Biochemist: The target is the ribonuclease VapC from Actinomycetes, possibly a single domain of it, and we start from a 63-residue minibinder.

Target: MIALDTNVLSELFTPVPHPDVVAWRRAHLGETVITAVTKAEILYGIEKLPEGRRRRRFEVVIRETFAAHTPSAVLPFDDAAAAEYARIVAHRESIGRPISVPDAQIAAICASQDVPLATRNVRDFEETGIVVLDPFVGQGST

Starting binder: MSEKDYLKALFNFVDSLGFDFPEGIQEEFEELFEELESLESIDEQESDELFRRLVRIIREARR

Predicted complex (target, then binder):
């Protein structure tokens, strides 16, 4: 299982997504999940849309899609993640590279579940102890 | 943004979450996307029809 970050999902939301991201996603069909923090970011983005038919359509699709997900498709911030969060934040502060709260929460969830994170912002997740994949660069590059 | 572009964004959102659709539903999802891509533009009636088909596919995937 691989957790998708918001920037990877945002790319897939666009009408003409980056071909390498599309190919990467299709190669990992049935293997991807999101964190509860990423779900919150998606829902927040919908709340910011102007009122209208298009917003209502997004709301319907989002509600139905999450209702169709299995419980394992959205990784929680639980007690194990809380322990990882404390470790990650303290470590990043000790090396002078503080991490944002949302990124630390995402990294903590991924670490607690031993799940890699797919993100464009690989540098933001350095020194967190998680495996990070960048779909924008391709997996087989040497 | 055109109606086609907004429908593509909805489709891409569903696709991005990595549903493990049953084989028959996966084929129907792919056929819907190909139909959307083949249209140069869509009017409101076509948009409503394509949207309802997408929602039906998502609901079927709940099984």
């Amino acid at each position: 299982m691989i957790a998708l970050d918001t920037n990877v999902l945002s790319e897939l939301f666009t009408p003409v997504p980056h071909p390498d991201v599309v190919a990467w996603r299709r190669a990992h069909l049935g293997e991807t999940v999101i964190t509860a923090v990423t779900k919150a970011e998606i829902l927040y983005g919908i709340e910011k849309l102007p009122e209208g038919r298009r917003r209502r359509r997004f709301e319907v699709v989002i509600r139905e899609t999450f209702a169709a997900h299995t419980p394992s498709a959205v990784l929680p911030f639980d007690d194990a993640a809380a322990a990882e969060y404390a470790r990650i934040v303290a470590h990043r502060e000790s090396i002078g590279r503080p991490i944002s709260v949302p990124d630390a929460q995402i990294a903590a969830i991924c670490a607690s579940q031993d799940v890699p994170l797919a993100t464009r912002n690989v540098r933001d997740f350095e020194e967190t102890g998680i495996v990070v994949l960048d779909p924008f660069v391709g997996q087989g590059s040497t | 943004m055109s109606e086609k572009d907004y429908l593509k964004a909805l489709f891409n959102f569903v696709d991005s979450l990595g549903f493990d659709f049953p084989e028959g539903i996966q084929e129907e999802f792919e056929e819907l996307f190909e139909e959307l891509e083949s249209l140069e533009s869509i009017d409101e009636q076509e948009s409503d029809e394509l949207f309802r088909r997408l929602v039906r596919i998502i609901r079927e995937a709940r099984r």

Where does it sit?

Structural biologist: Its first and third helices cover a largely helical site, where the target's hydrophobic Phe13, Phe58 and Val61 lie near its charged Arg53, Arg57 and Glu64. All structures and binding effects here are computed, not measured.

Biochemist: Is Val14Tyr/Gly18Lys/Phe19Ala likely to make the binder stickier?

Structural biologist: No, likely far less sticky, so the starting design remains our baseline. Alanine lacks the ring that rested on the target's Thr65 and His69, but with no reliable pose, the cause is unclear.

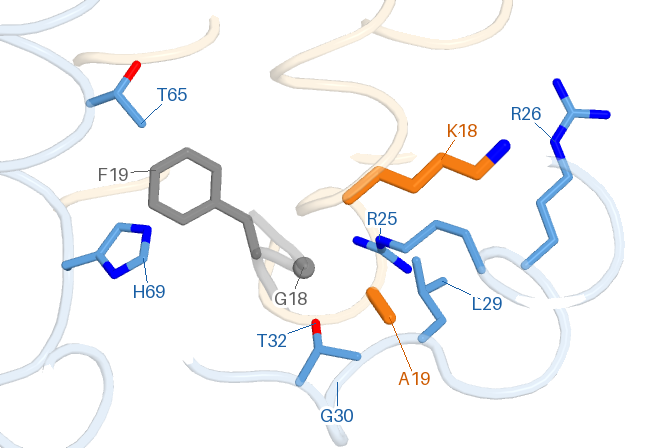
Phe19Ala and Gly18Lys overlaid on the earlier pose near target Thr32, Thr65 and His69, with old side chains gray, new ones orange and target residues blue. Dashes in these pictures mark polar contacts in a single prediction; the discussion ignores those that don't recur across predictions.

Biochemist: Does Leu10Tyr/Arg59His/Ala61Glu lose or gain affinity?

Structural biologist: It loses predicted affinity. Tyr10 keeps leucine's packing and adds a hydrogen bond to the target's Arg54 backbone, but His59 trades a salt bridge with target Glu64 for a hydrogen bond, possibly a costly exchange.

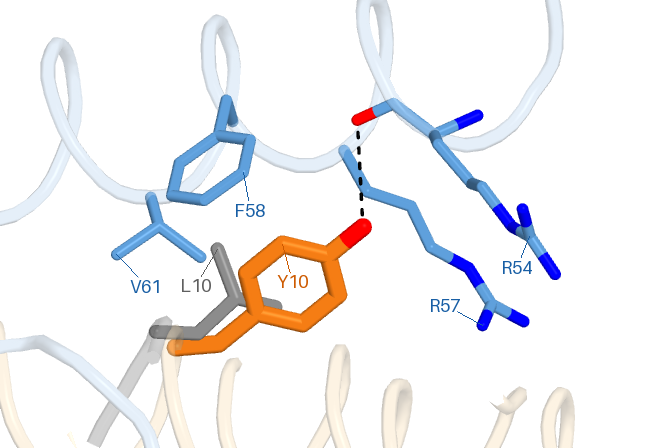
Leu10Tyr beside target Arg54, Arg57, Phe58 and Val61.

Biochemist: What's Leu10Glu/Ser16Ala/Gln26Arg likely to do to binding?

Structural biologist: Likely enhance it, making this the baseline. Glu10, in the first helix, retains leucine's packing on the target's Arg57, Phe58 and Val61 while forming a salt bridge with that arginine. Ala16 gains a backbone hydrogen bond to target Arg25, and the binder's Arg26 meets target Leu29. Any of these could contribute.

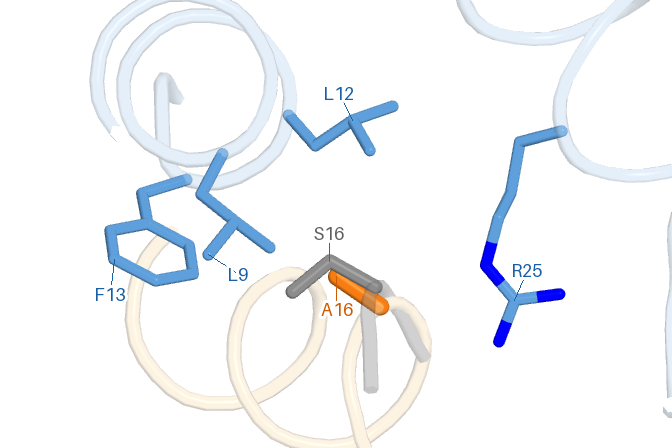
Ser16Ala among target Leu9, Leu12, Phe13 and Arg25.

Biochemist: Does Phe19Ile/Phe21Trp enhance binding?

Structural biologist: No, predicted binding is essentially unaltered, and the baseline stays. Loop residue 19 swaps the target's Thr32, Val33 and Ala73 for Thr65 and Ala68, while Trp21 loses phenylalanine's hold on Ala68. The loop seems adaptable.

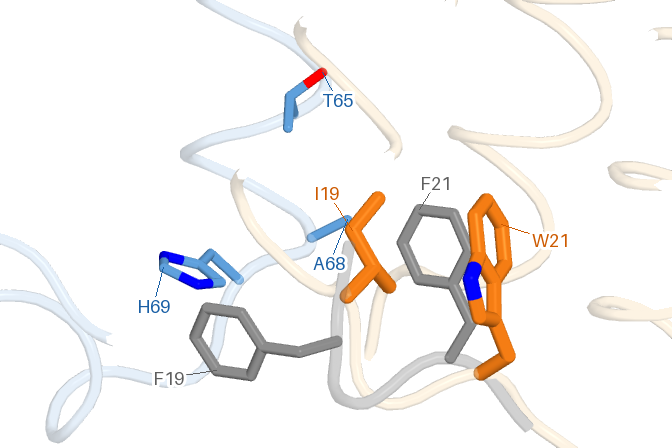
Phe19Ile and Phe21Trp near target Thr65, Ala68 and His69, with the old binder overlaid on the new pose.

Biochemist: Does Asp5Val/Tyr6Gln/Lys8Asp render the binder less effective?

Structural biologist: Yes, far less effective in the prediction, with no dependable pose. The binder's Asp5 and Lys8 had rested against target Pro15, Lys8 also hydrogen bonding to its backbone, and Tyr6 against target Arg54. Disturbing all three may unseat the first helix.

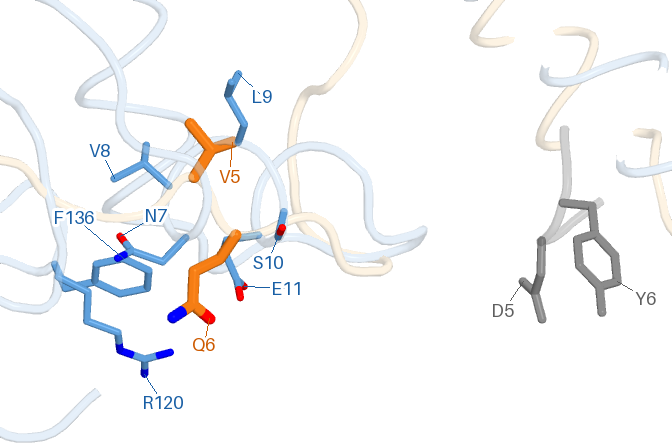
Asp5Val and Tyr6Gln overlaid on the earlier pose, with target Asn7, Val8, Leu9 and Glu11.

Biochemist: Does Tyr6Gln/Arg62Asn weaken the interaction?

Structural biologist: No, the modelled interaction is essentially unaffected, so nothing carries forward. Gln6 still lies against target Arg54 and adds a hydrogen bond, while Asn62 forfeits a salt bridge to target Glu64. That points to positions 5 and 8 in the previous variant.

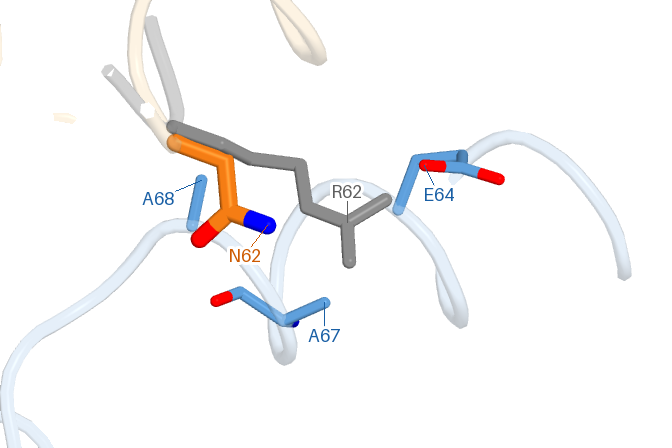
Arg62Asn near target Glu64, Ala67 and Ala68.

Biochemist: Would Leu7Glu/Phe19Leu make it stickier?

Structural biologist: No, likely less sticky. Glu7 turns a glancing contact with target Arg57 into a salt bridge, but Leu19 moves to target Thr65 and His69, and the binder's Phe13 and Leu17 lose some packing. Those losses may outweigh the bridge.

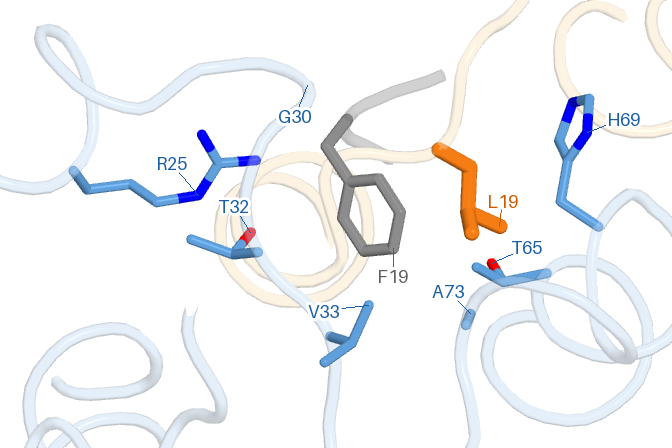
Phe19Leu with target Thr32, Val33, Thr65, His69 and Ala73.

Biochemist: Is affinity lost or gained with Glu3Ile/Glu10Ala/Asp48Leu?

Structural biologist: Lost, and heavily, the prediction says. All three acids formed salt bridges with the target's Arg53, Arg57 or both. Hydrocarbon side chains can't balance those charges, which probably explains the drop.

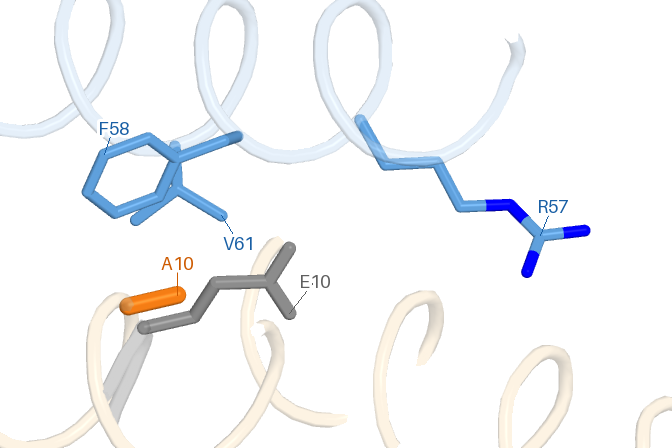
Glu10Ala beside target Arg57, Phe58 and Val61.

Biochemist: What should Tyr6Lys/Ser47Gly/Arg62Glu do to binding?

Structural biologist: Likely diminish it. Lys6 puts positive charge near target Arg53, Glu62 puts negative charge near its former partner, target Glu64, and Gly47 loses serine's hydrogen bond to target Arg57. Since neutral replacements at 6 and 62 were tolerated, repulsion is a plausible contributor.

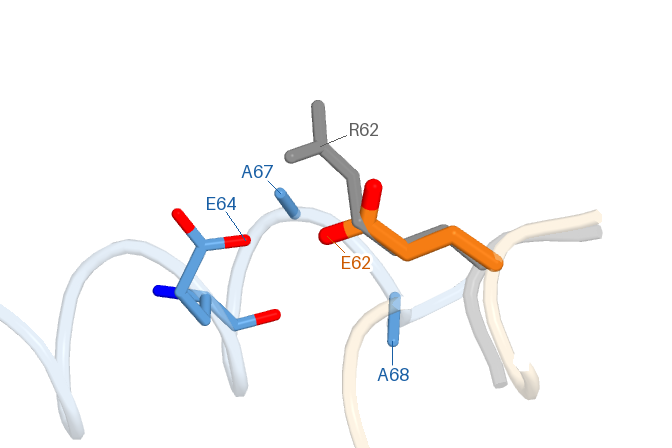
Arg62Glu near target Glu64, Ala67 and Ala68.

Biochemist: Is binding enhanced by Phe51Tyr/Val55Phe/Ala61Gly?

Structural biologist: No, predicted binding falls sharply. In the third helix, Tyr51 hydrogen bonds to the target's Arg57 backbone but leaves Val60, while Phe55 spreads from target Val60 to Glu64. Extra bulk may disturb the fit, and glycine may loosen the helix.

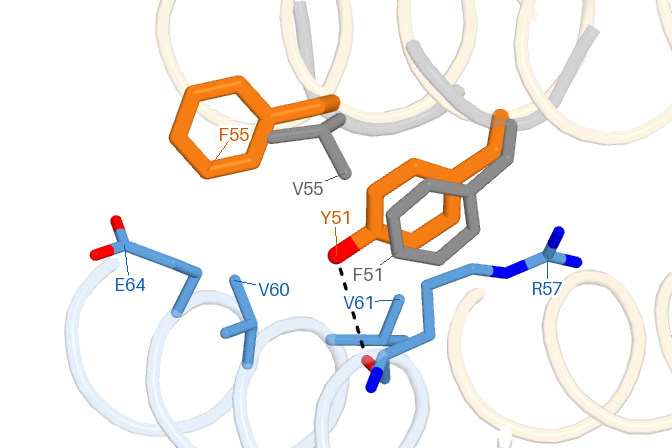
Phe51Tyr and Val55Phe against target Arg57, Val60, Val61 and Glu64.

Biochemist: Does Met1Gln/Glu10Asp/Asp20Ser leave the binder less effective?

Structural biologist: No, it's predicted to be equally effective, and we keep the baseline. Gln1 and Ser20 only graze the target's Pro15 and Thr70, respectively. The shorter Asp10 packs less but still forms the salt bridge to target Arg57, suggesting that charge matters more than length there.

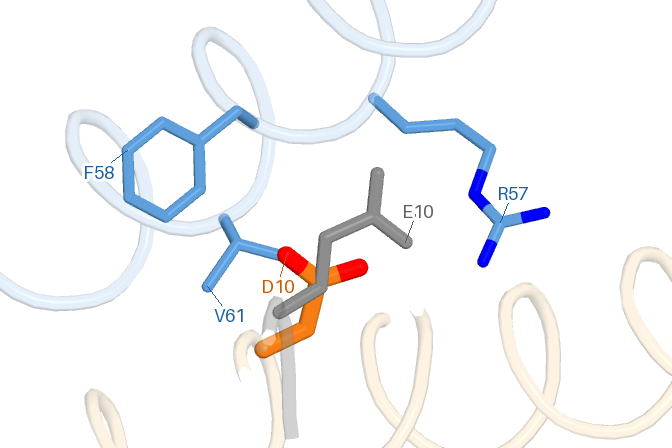
Glu10Asp beside target Arg57, Phe58 and Val61.

Biochemist: Would Phe19Asp/Arg26Lys/Ile58Tyr weaken the interaction?

Structural biologist: Yes, the modelled interaction weakens greatly. Asp19 exchanges phenylalanine's contacts for target Leu29 and a hydrogen bond to the Gly30 backbone. Lys26 loses touch with that leucine, and Tyr58, like isoleucine, lies against target Glu64. These contacts don't single out a cause.

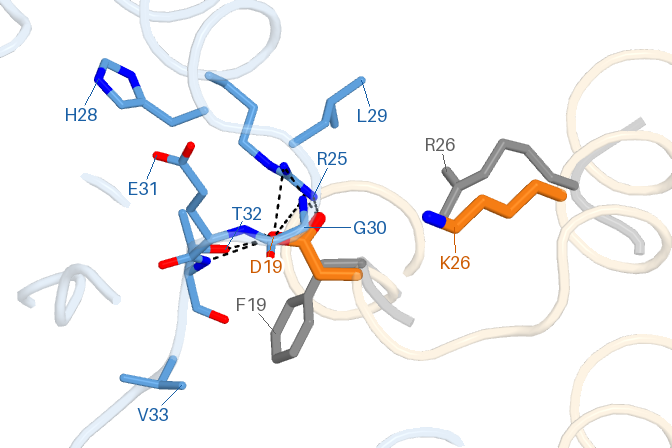
Phe19Asp and Arg26Lys near target Arg25, Leu29, Gly30 and Thr32.

Biochemist: Is Tyr6Trp/Arg26Trp likely to be stickier?

Structural biologist: No, likely unchanged, so it isn't kept. Trp6 rests on target Arg54 as tyrosine did, and Trp26 leaves target Leu29 and merely brushes Arg25. The large rings appear to add little.

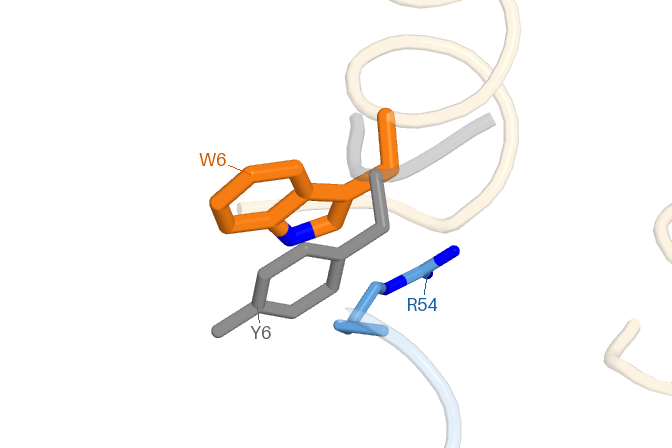
Tyr6Trp against target Arg54.

Biochemist: Does Gly18Ser/Glu44Ser/Ile58Val gain affinity or lose it?

Structural biologist: Neither, by prediction, and the baseline holds. Ser18 finds no lasting partner, Ser44 largely gives up glutamate's contact with target Arg53, and Val58 still meets target Glu64. These positions seem to tolerate small side chains.

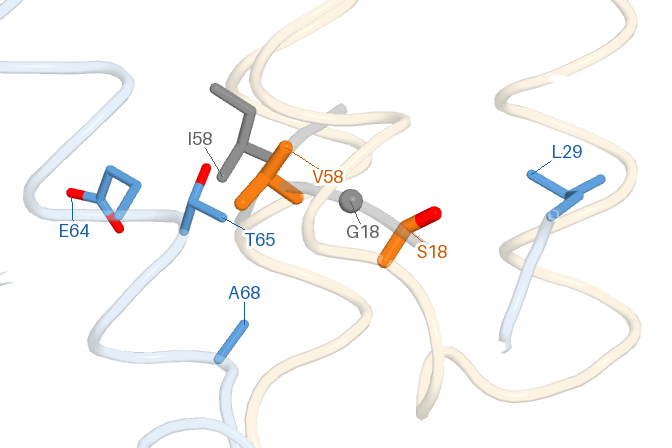
Ile58Val and Gly18Ser with target Leu29, Glu64, Thr65 and Ala68.

Biochemist: How is Tyr6Met/Phe19Asp/Ile58Leu likely to affect binding?

Structural biologist: It likely enhances it, and becomes the baseline. Met6 and Leu58 preserve contacts with the target's Arg54 and Glu64. Asp19 now replaces phenylalanine's packing with a salt bridge to target Arg25 and hydrogen bonds to the Gly30, Glu31 and Thr32 backbone, whose amides can suit a carboxylate. That network may help, but the same aspartate fared badly alongside Lys26 and Tyr58, so context evidently matters.

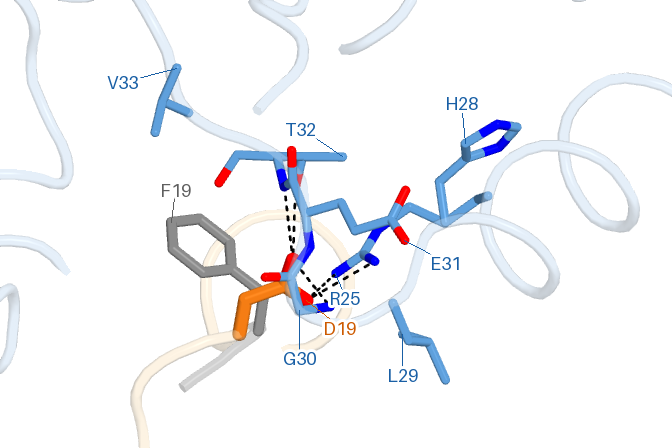
Phe19Asp with target Arg25, Gly30, Glu31 and Thr32.

Biochemist: Does Glu10Arg/Ala61Val enhance binding?

Structural biologist: No, it greatly reduces predicted binding. Val61 on the binder gains packing against target Ala68, but Arg10 loses both the salt bridge and the packing with target Arg57. Reversing that charge is the likelier cause.

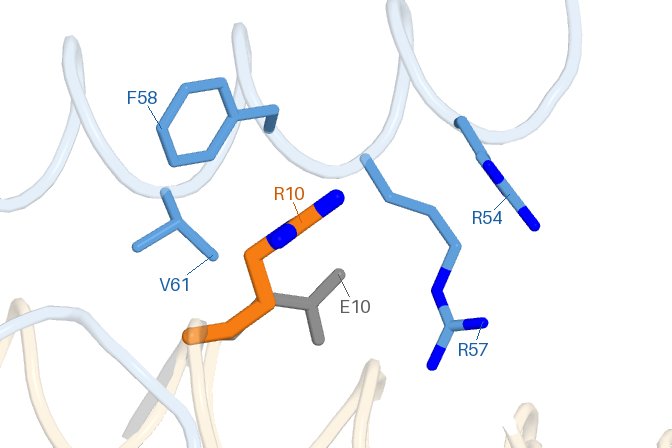
Glu10Arg near target Arg54, Arg57, Phe58 and Val61.

Biochemist: Is the binder less effective with Phe13Thr/Arg63Gln?

Structural biologist: No, it's predicted to be more effective, and this becomes the baseline. Thr13 keeps contact with the target's Phe13, Phe58 and Ile62, trading Ile42 and Thr65 for Val61. The binder's Ala9 and Asn12 also engage target Pro15, so the smaller side chain may let the helix settle. Neither residue at 63 makes steady contact, though that replacement could act indirectly.

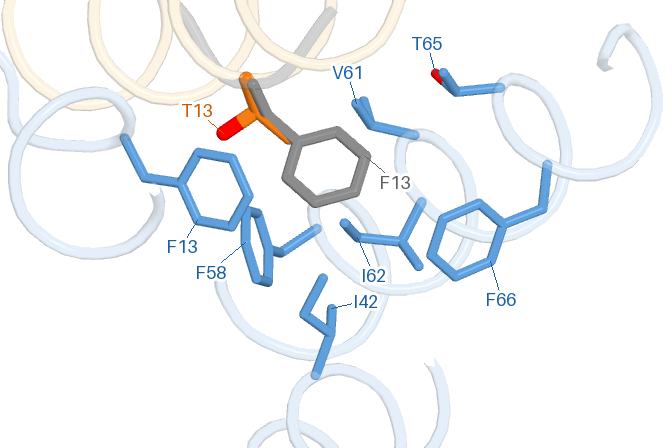
Phe13Thr among target Phe13, Phe58, Val61 and Ile62.

Biochemist: Does Leu7Arg/Thr13Ala/Val55Arg weaken the interaction?

Structural biologist: Yes, severely in the model, and the binder shifts. Ala13 scarcely reaches target Ile62, Arg55 abandons target Val60, Arg7 finds no partner, and Glu10 loses its bridge to target Arg57. Alanine may be too small, and the added positive charges may be unwelcome.

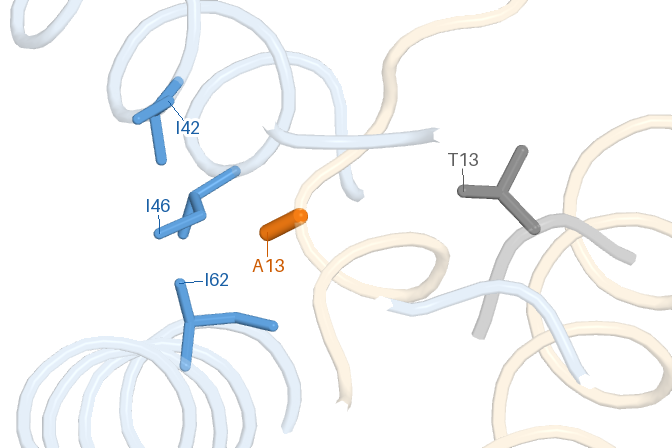
Thr13Ala near target Ile42, Ile46 and Ile62, with the old binder overlaid on the new pose.

Biochemist: Should Leu17Phe/Ser47Glu make the binder stickier?

Structural biologist: No, likely less sticky. Phe17 adds packing on the target's Ile34 and His69, and Glu47 replaces serine's hydrogen bond with salt bridges to target Arg53 and Arg57. The binder's Met6 loses contact with Arg57, but otherwise the contacts don't explain the decline.

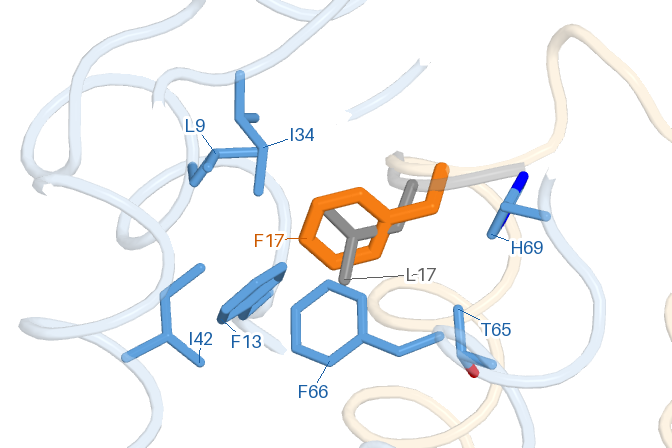
Leu17Phe among target Leu9, Phe13, Ile34, Phe66 and His69.

Biochemist: Which design is best overall?

Structural biologist: The one carrying Tyr6Met/Leu10Glu/Phe13Thr/Ser16Ala/Phe19Asp/Gln26Arg/Ile58Leu/Arg63Gln. It's predicted to bind far better than the start, with a confidently modelled interface.

Final binder: MSEKDMLKAEFNTVDALGDDFPEGIREEFEELFEELESLESIDEQESDELFRRLVRILREARQ

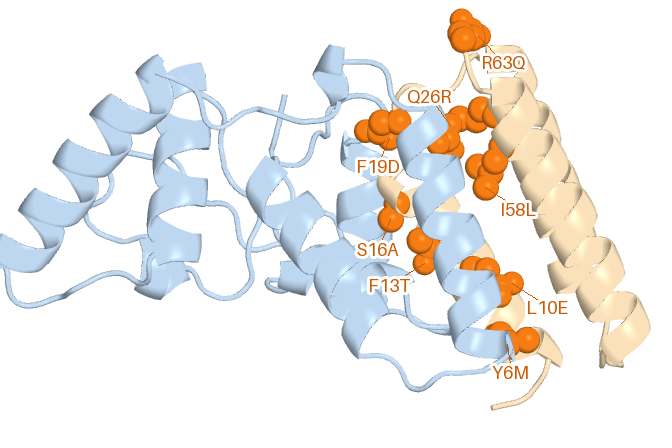
The final complex, with the target pale blue, the binder pale orange and side chains differing from the start as orange spheres.

Biochemist: So what does this target want?

Structural biologist: The predictions favor acids at binder positions 3, 10 and 48, facing the target's Arg53 and Arg57, and Arg59 opposite target Glu64. They favor moderately sized Thr13 and Leu17 on the hydrophobic patch, Phe51 and Val55 over target Val60, and Asp5 and Lys8 beside target Pro15. In the right context, Asp19 suits the target's Arg25 and nearby loop, while position 6 accepts varied neutral side chains.

Since replacements came in groups, individual roles remain inferences. Still, the predictions argue against placing like charges together, stripping the acids, shrinking position 13 to alanine, or adding bulk at 17, 51 and 55.